Mutating a nanobody against the ribonuclease VapC

The target was VapC, a ribonuclease from a Solirubrobacterales bacterium. Its binding site was mostly helical and combined a hydrophobic patch with a cluster of basic side chains.

Target sequence: MTIVLDAWAVTALFGDEHAADRVERALEEEDAVVSWINLGESFYNAIRRRGRKAADAALRSLLPLVEAETPDPPLVLAAAALKAEHRLSYAGAFCVATAQRHRAPLWTGDPEIIALGDLVEVVDLR

Starting nanobody sequence: QVQLVESGGGLVQAGGSLRLSCAASGSISFILSMGWYRQAPGKQRELVAAIALLKRLVYADSVKGRFTISRDNAKNTVYLQMNSLKPGDTAVYYCNLEVDKNKEIYDYWGQGTQVTVSS

Backbone model:
């Protein structure tokens, strides 16, 4: 099955939380898609937390396990419309738009995205 | 301070097997990789096998299919199962732990364990 991860889910992989186990298992069993926007979001957070070299190592290990997507202009405009119409970050709008395009569940623990369950199927990792 | 305790080396006939263990203890921060390097006399130290983040496995071409690296996260212990050993596998085997601590990368090394494969 195709699933979409946001930056919260990606970041959880490198934390010591029960969500990490769920996401790791999903990487083994599902076809995980992540927008490069949300990969970039998780990357700058990893830099802030652990420094550039550790962030690079995390990304290097993650990339073979996911389908990393560069948003095209229609996806950018879909994300922009979501941002204009709902309370969520612009980066969050990209993962919602990505999930809608794939008709796939969005795995997250971000309360703002969980609140948008009418727009996309959400798997709550909290 | 991190300590690495290696075991399992020794003398074995060609075609035989050995299992190396390396237990990491002490104040261990964020582990980037754990694994094994080896150094034969007159040669440079070379990577044998490692487990990186998200269980990414790395093997030297010369050991693929014969060696298997595994990790017990509960014990912070890495194992190297070495099968179908050849005289060319003779070397000192070093455990390596790569960690991130305070945004800096640190490598810790074991003291080394000798593996000798006789024909």
């Amino acid at each position: 099955m195709t699933i979409v991860l946001d930056a919260w889910a990606v970041t959880a992989l490198f934390g010591d939380e029960h969500a990490a186990d769920r996401v790791e298992r999903a990487l083994e069993e599902e076809d995980a898609v992540v927008s490069w926007i949300n990969l970039g979001e998780s990357f700058y957070n990893a830099i802030r937390r652990r420094g550039r070299k550790a962030a690079d190592a995390a990304l290097r290990s993650l990339l073979p396990l996911v389908e990393a997507e560069t948003p095209d202009p229609p996806l950018v405009l879909a994300a922009a419309a979501l941002k204009a119409e709902h309370r969520l970050s612009y980066a969050g709008a990209f993962c919602v738009a990505t999930a809608q395009r794939h008709r796939a569940p969005l795995w997250t623990g971000d309360p703002e995205i969980i609140a948008l369950g009418d727009l996309v199927e959400v798997v709550d990792l909290r | 301070q991190v300590q690495l305790v290696e075991s399992g080396g020794g003398l074995v006939q060609a075609g035989g097997s050995l299992r190396l263990s390396c237990a990491a203890s002490g104040s261990i921060s964020f582990i980037l990789s754990m694994g094994w390097y080896r150094q034969a006399p007159g040669k440079q130290r070379e990577l044998v096998a490692a487990i990186a983040l998200l269980k990414r496995l790395v093997y030297a071409d010369s050991v693929k299919g014969r060696f298997t690296i595994s990790r017990d996260n509960a014990k912070n212990t890495v194992y190297l199962q070495m099968n179908s050993l050849k005289p060319g596998d003779t070397a000192v085997y070093y455990c390596n732990l790569e960690v991130d601590k305070n945004k800096e990368i640190y490598d810790y090394w074991g003291q080394g364990t000798q593996v000798t494969v006789s024909s």

The target's Leu13, Phe14, Leu62 and Leu65 formed the patch, beside Ala54, Ala57, Ala58 and Ser61, while Arg48, Arg49, Arg50 and Lys53 supplied positive charge. Numbering runs sequentially along each chain, with no antibody scheme. None of these nanobodies was made or assayed, so all structures and binding effects are predictions. Each round mutated the baseline, meaning the best design up to that point.

Round 1 tried L54N/K55M/D100N. In the nanobody's CDR2, Leu54 lay against the target's Leu13, Phe14, Ser61, Leu62 and Leu65, and Lys55 grazed its Glu24 and Glu28. In CDR3, Asp100 formed a salt bridge with target Arg50 and touched Ala54. The variant scored far below the baseline and had no reliable binding pose. Putting a polar amide in the hydrophobic patch and neutralizing the salt bridge were both plausible costs, but their shares could not be separated.

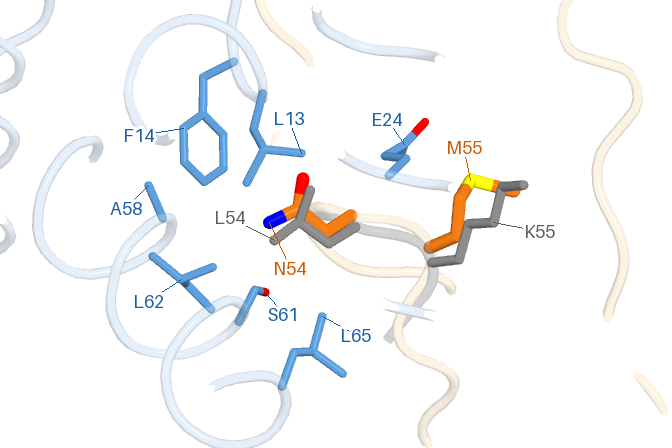
L54N/K55M overlaid on the baseline pose near target Phe14, Glu24 and Leu62, with old side chains gray, new ones orange and target residues blue. These views use one predicted model apiece and draw its polar contacts as dashes; the text counts only contacts that most of the models share.

Round 2 made L32I/I105V. Leu32 in CDR1 rested on the target's Ala54, and Ile105 in CDR3 on its Lys53. The pair ranked higher and became the baseline. Both new residues kept the same partners, while the nanobody's Lys103 lost contact with target Gly51. These beta-branched side chains may have fitted more neatly, although the contacts showed no clear cause and neither mutation could be credited alone.

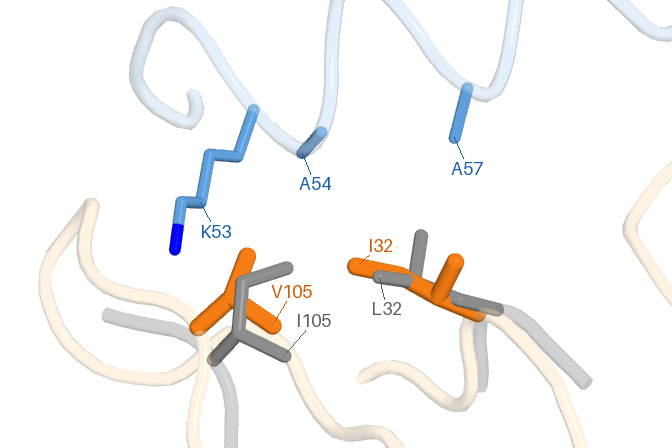
L32I/I105V beside target Lys53, Ala54 and Ala57.

Round 3 tested D100G, removing the side chain that paired with target Arg50 and touched Ala54. The calculation strongly disfavored it. Gly100 made no lasting contact, and the return of nanobody Lys103 to target Gly51 did not compensate. This single mutation suggested that an acid facing the arginine mattered greatly, though glycine could also have loosened the loop.

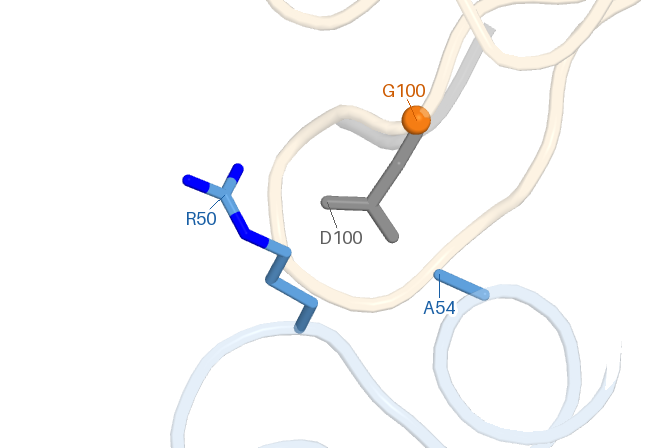
D100G beside target Arg50 and Ala54.

Round 4 introduced F30W in CDR1, where Phe30 packed against the target's Phe14 and Arg50. It scored above the baseline and was carried forward. Trp30 retained both partners and added a hydrogen bond to the backbone of Phe14. The likely advantage was that tryptophan offers a broad aromatic face together with a ring NH donor, which phenylalanine lacks.

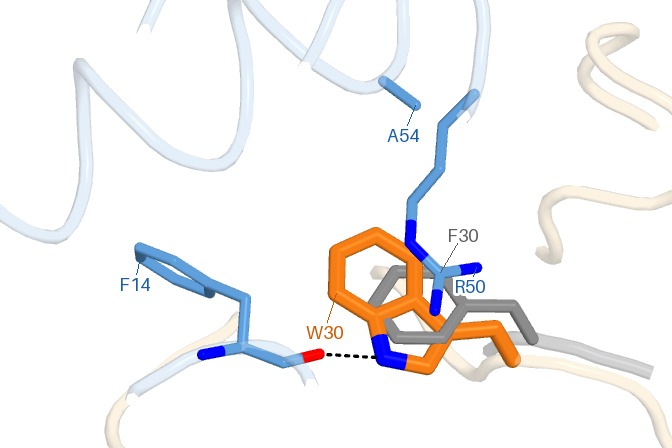
F30W among target Phe14, Arg50 and Ala54.

Round 5 examined A52K in CDR2, where Ala52 only brushed the target's Ser61. The mutation was computed to be unfavorable and was set aside. Lys52 had the same marginal contact, so the longer, charged side chain found no new partner. The contacts did not otherwise explain the decline.

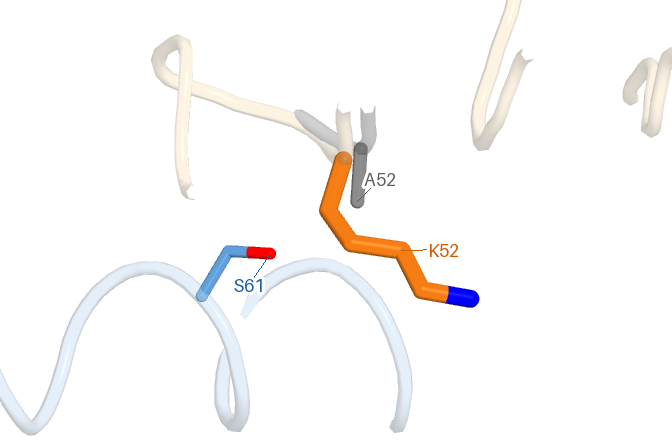
A52K near target Ser61.

Round 6 combined W30T/A52R/R56Y. Trp30 held the target's Phe14 and Arg50, and Ala52 skimmed Ser61. Arg56 in CDR2 hydrogen-bonded to target Ser61 and lay against the like-charged Arg60. The combination was far inferior by the score, and its pose was uncertain. Threonine could not replace the tryptophan's large ring, which may have outweighed any relief of charge repulsion at position 56.

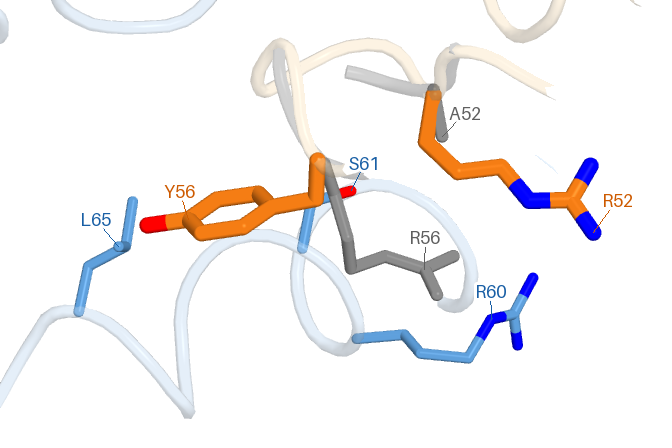
R56Y and A52R overlaid on the baseline pose near target Arg60, Ser61 and Leu65.

Round 7 applied I32Y/L54Y/R56K. Ile32 sat on target Ala54, Leu54 occupied the hydrophobic patch, and Arg56 touched target Arg60 and bonded to Ser61. This design ranked far lower, with no dependable pose. Tyrosines may have been too bulky for spaces that suited aliphatic side chains, though no one mutation could be blamed.

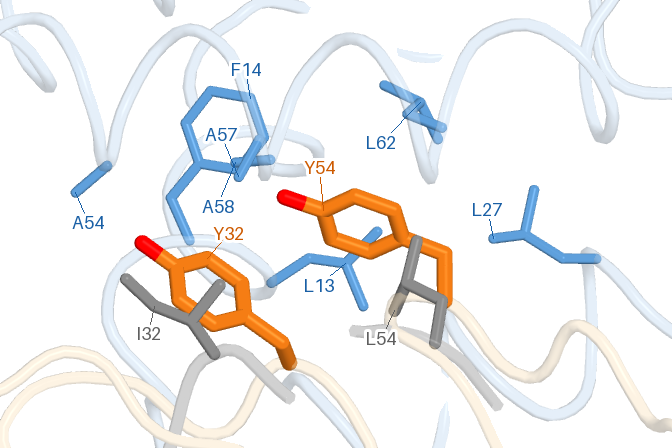
L54Y and I32Y among target Leu13, Phe14, Ala54 and Leu62.

Round 8 paired L53E/K103R. Leu53 in CDR2 covered the target's Phe14, Ala57 and Ala58, and its backbone hydrogen-bonded to Ser61. Lys103 bonded to the backbone of target Arg48 and lay along Arg49 and Arg50. The pair scored far below the baseline and could not be placed reliably. Burying a carboxylate on a nonpolar surface seemed the likelier problem, since arginine preserved the charge at position 103.

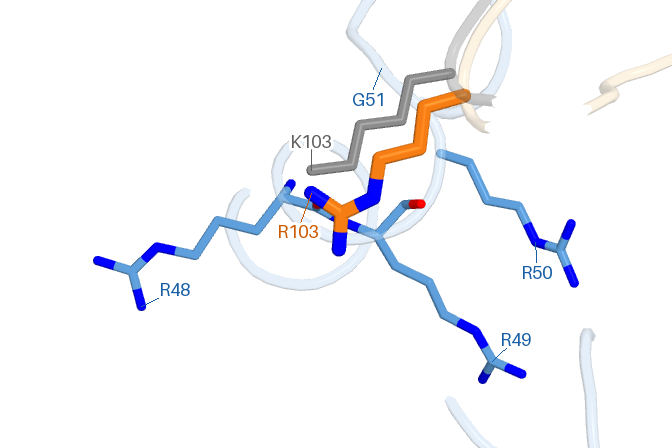
K103R overlaid on the baseline pose near target Arg48, Arg49 and Arg50.

Round 9 tested A52K/V99H/D100E. Ala52 was barely within reach of target Ser61, Val99 in CDR3 had no persistent target contact, and Asp100 paired with target Arg50 and touched Ala54. The calculation favored the set, making it the new baseline. Glu100 kept the salt bridge and packing, and the nanobody's Val105 now also reached target Ala54. Lys52 stayed peripheral, and His99 made no steady contact. Since A52K alone had been unfavorable, the gain may have come from glutamate's longer reach or an indirect effect of His99 on the loop, but neither was isolated.

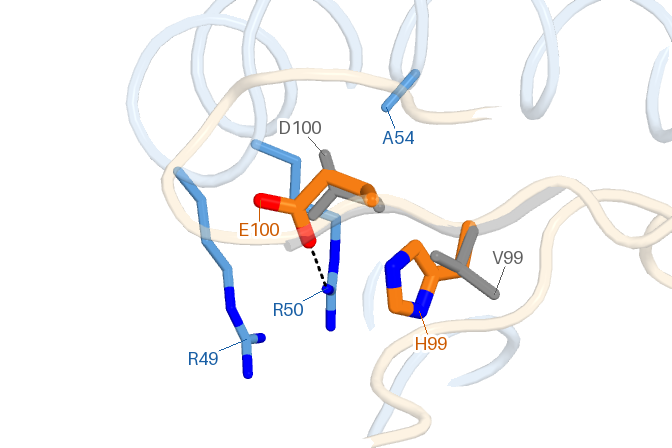
D100E and V99H near target Arg49, Arg50 and Ala54.

Round 10 made I32L/L53W/K55N. Ile32 touched target Ala54, Leu53 covered Phe14, Ala57 and Ala58, and in this baseline Lys55 formed a salt bridge with target Glu24. The result was computed to be strongly unfavorable. Leu32 added target Ala57, while Trp53 lay on Leu13, Phe14, Ala58 and Ser61 without the backbone hydrogen bond. Asn55 lost the salt bridge, and the nanobody's Trp30 and Arg56 lost their hydrogen bonds too. The large ring may have displaced its neighbors, trading polar bonds for less useful packing.

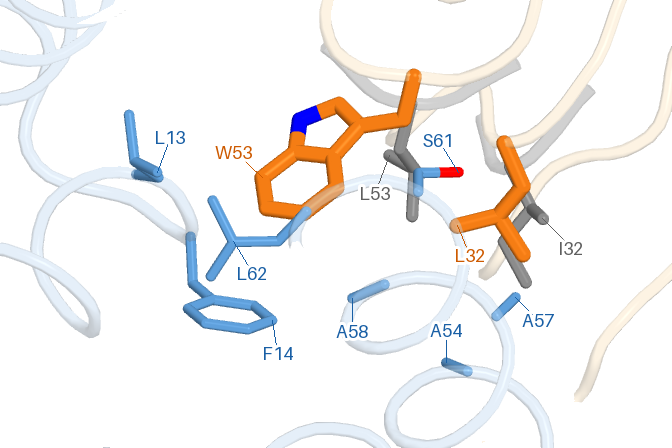
L53W and I32L among target Leu13, Phe14, Ala54, Ala57 and Ser61.

Round 11 tried K55E/V105E. Lys55 paired with the target's Glu24, and Val105 rested on its Lys53 and Ala54. The variant ranked far lower and yielded no trustworthy pose. Glu55 would have faced another acid, and Glu105 would have replaced nonpolar packing with charge. Any attraction to target Lys53 was apparently insufficient.

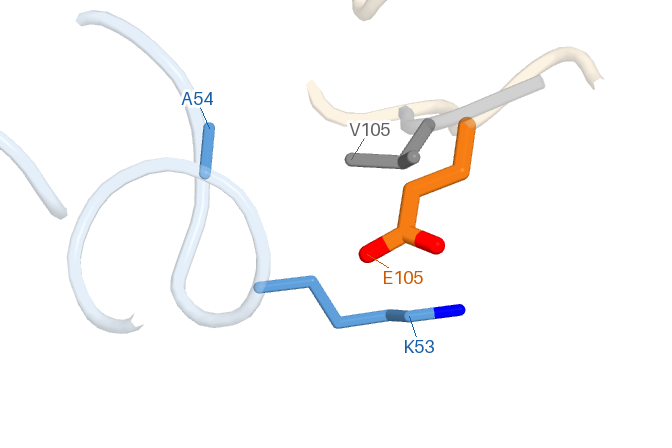
V105E overlaid on the baseline pose near target Lys53 and Ala54.

Round 12 turned to I32G, at a residue whose only steady partner was target Ala54. The calculation strongly disfavored this change, and the pose became uncertain. Isoleucine probably filled space against the helix or supported the shape of CDR1, neither of which glycine could do. A modest contact evidently did not make a residue expendable.

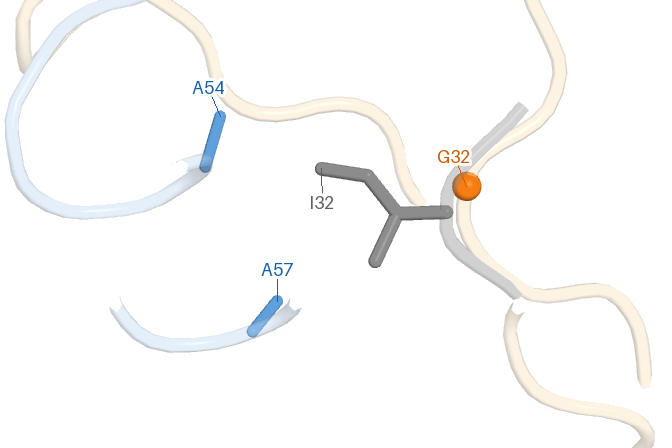
I32G overlaid on the baseline pose near target Ala54 and Ala57.

Round 13 tested E100R, replacing the glutamate that bridged to target Arg50 and touched Ala54. It scored far below the baseline, without a credible pose. An attractive pair would have become a repulsive one. Together with D100G, this supported a need for negative charge here, beyond simply having a long side chain.

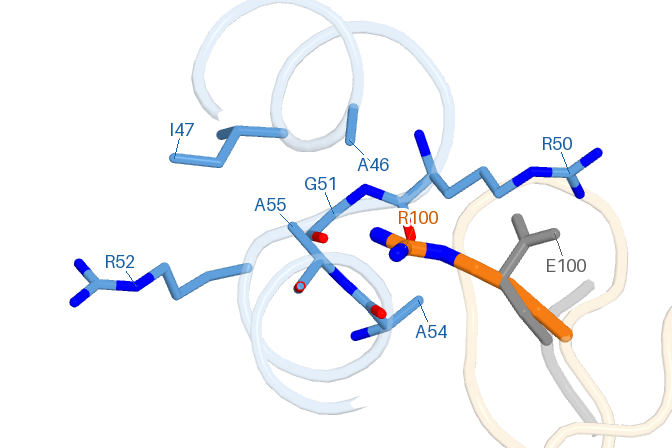
E100R overlaid on the baseline pose near target Arg50, Arg52 and Ala54.

Round 14 introduced L53Y/K103Q. Leu53 packed on target Phe14, Ala57 and Ala58, while Lys103 bonded to the Arg48 backbone and lay along Arg49 and Arg50. The pair was inferior by the score. Gln103 preserved the lysine's contacts. Tyr53 kept the backbone bond to target Ser61 and added a hydrogen bond to the Leu13 backbone, but left Ala57. The nanobody's Trp30 and Leu54 both stopped packing on target Phe14, and its Lys55 switched from Glu24 to Glu28. Disturbed packing around Phe14 probably cost more than the new bond returned.

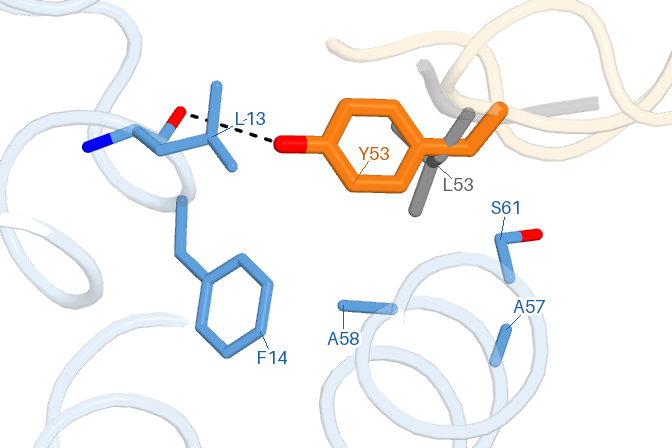
L53Y among target Leu13, Phe14, Ala58 and Ser61.

Round 15 combined W30D/L53Q, changing two residues that both lay against the target's Phe14. The design ranked far lower, and no convincing pose emerged. Aspartate might have paired with target Arg50, but the two polar replacements likely stripped too much hydrophobic cover from Phe14.

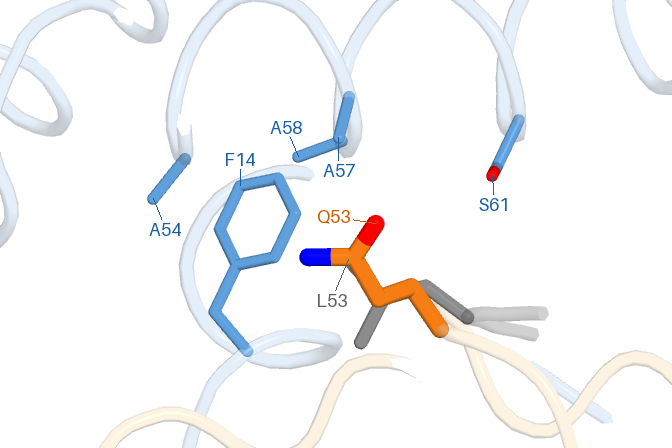
L53Q near target Phe14, Ala57, Ala58 and Ser61.

Round 16 applied W30F/K103G/V105I. Trp30 packed on target Phe14 and Arg50 and bonded to the Phe14 backbone, Lys103 bonded to the Arg48 backbone, and Val105 touched Lys53 and Ala54. The set was computed to be unfavorable. Phe30 and Ile105 kept the packing, but both hydrogen bonds disappeared, and Gly103 only grazed target Arg50 and Gly51. Those losses plausibly explained the decline, in agreement with round 4.

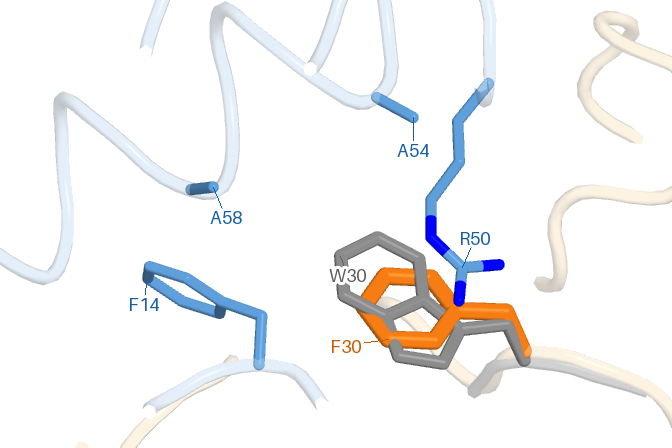
W30F among target Phe14, Arg50, Ala54 and Ala58.

Round 17 made W30I/E100D. Both original residues contacted target Arg50, with Trp30 also holding Phe14 and Glu100 touching Ala54. The calculation strongly disfavored the variant and gave no reliable pose. Aspartate had maintained the salt bridge in earlier baselines, so losing the aromatic ring was the likelier cause, though the shorter acid may have contributed.

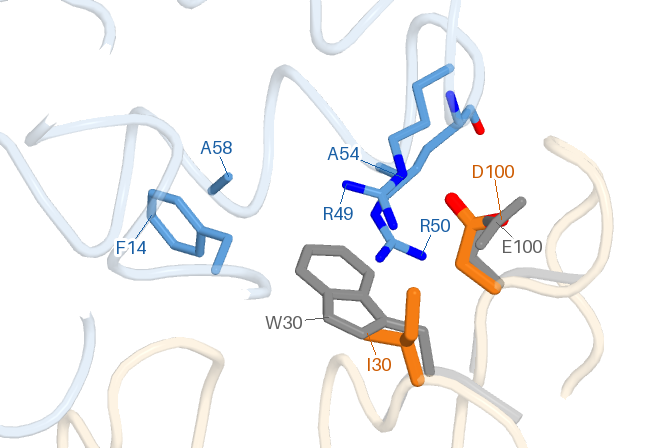
W30I/E100D overlaid on the baseline pose near target Phe14, Arg50 and Ala54.

Round 18 examined R56N, where Arg56 hydrogen-bonded to target Ser61. It scored about level with the baseline, which was retained. Asn56 made no lasting contact, the nanobody's Leu53 lost its backbone bond to Ser61, and its Trp30 gained contact with target Ala54. The bonds to Ser61 therefore seemed to contribute little, or their loss was offset.

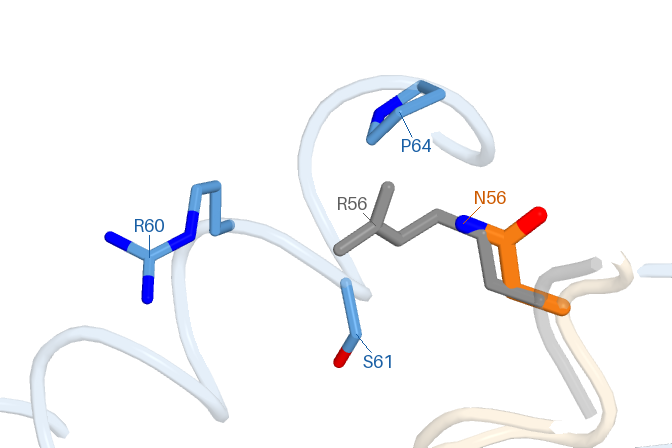
R56N near target Arg60, Ser61 and Pro64.

The best design overall came from round 9 and carried F30W/L32I/A52K/V99H/D100E/I105V. It ranked far higher than the starting nanobody and had a confidently predicted interface.

Final nanobody sequence: QVQLVESGGGLVQAGGSLRLSCAASGSISWIISMGWYRQAPGKQRELVAAIKLLKRLVYADSVKGRFTISRDNAKNTVYLQMNSLKPGDTAVYYCNLEHEKNKEVYDYWGQGTQVTVSS

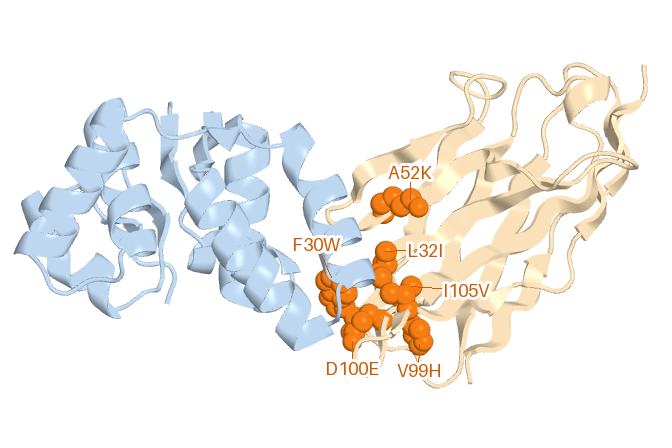
The whole final complex, with the target pale blue, the nanobody pale orange and the side chains that differ from the start as orange spheres.

For this target, the predictions favored hydrophobic cover around Phe14 together with an acid facing Arg50. On the nanobody, the best-supported choices were tryptophan at 30, which linked those two target residues and added a hydrogen bond, a carboxylate at 100, and a nonpolar side chain such as isoleucine at 32 against target Ala54. Evidence from combined mutations also favored leucines at 53 and 54 on the hydrophobic patch, lysine at 55 near target Glu24, a hydrogen-bond donor at 103 for the target's Arg48 backbone, and a compact aliphatic residue at 105. Position 56 tolerated asparagine, and the value of Lys52 and His99 remained unresolved. The calculations argued against removing or reversing the charge at 100, putting glycine at 32 or giving up the ring at 30, and, less directly, against polar or bulky aromatic replacements at 53 and 54.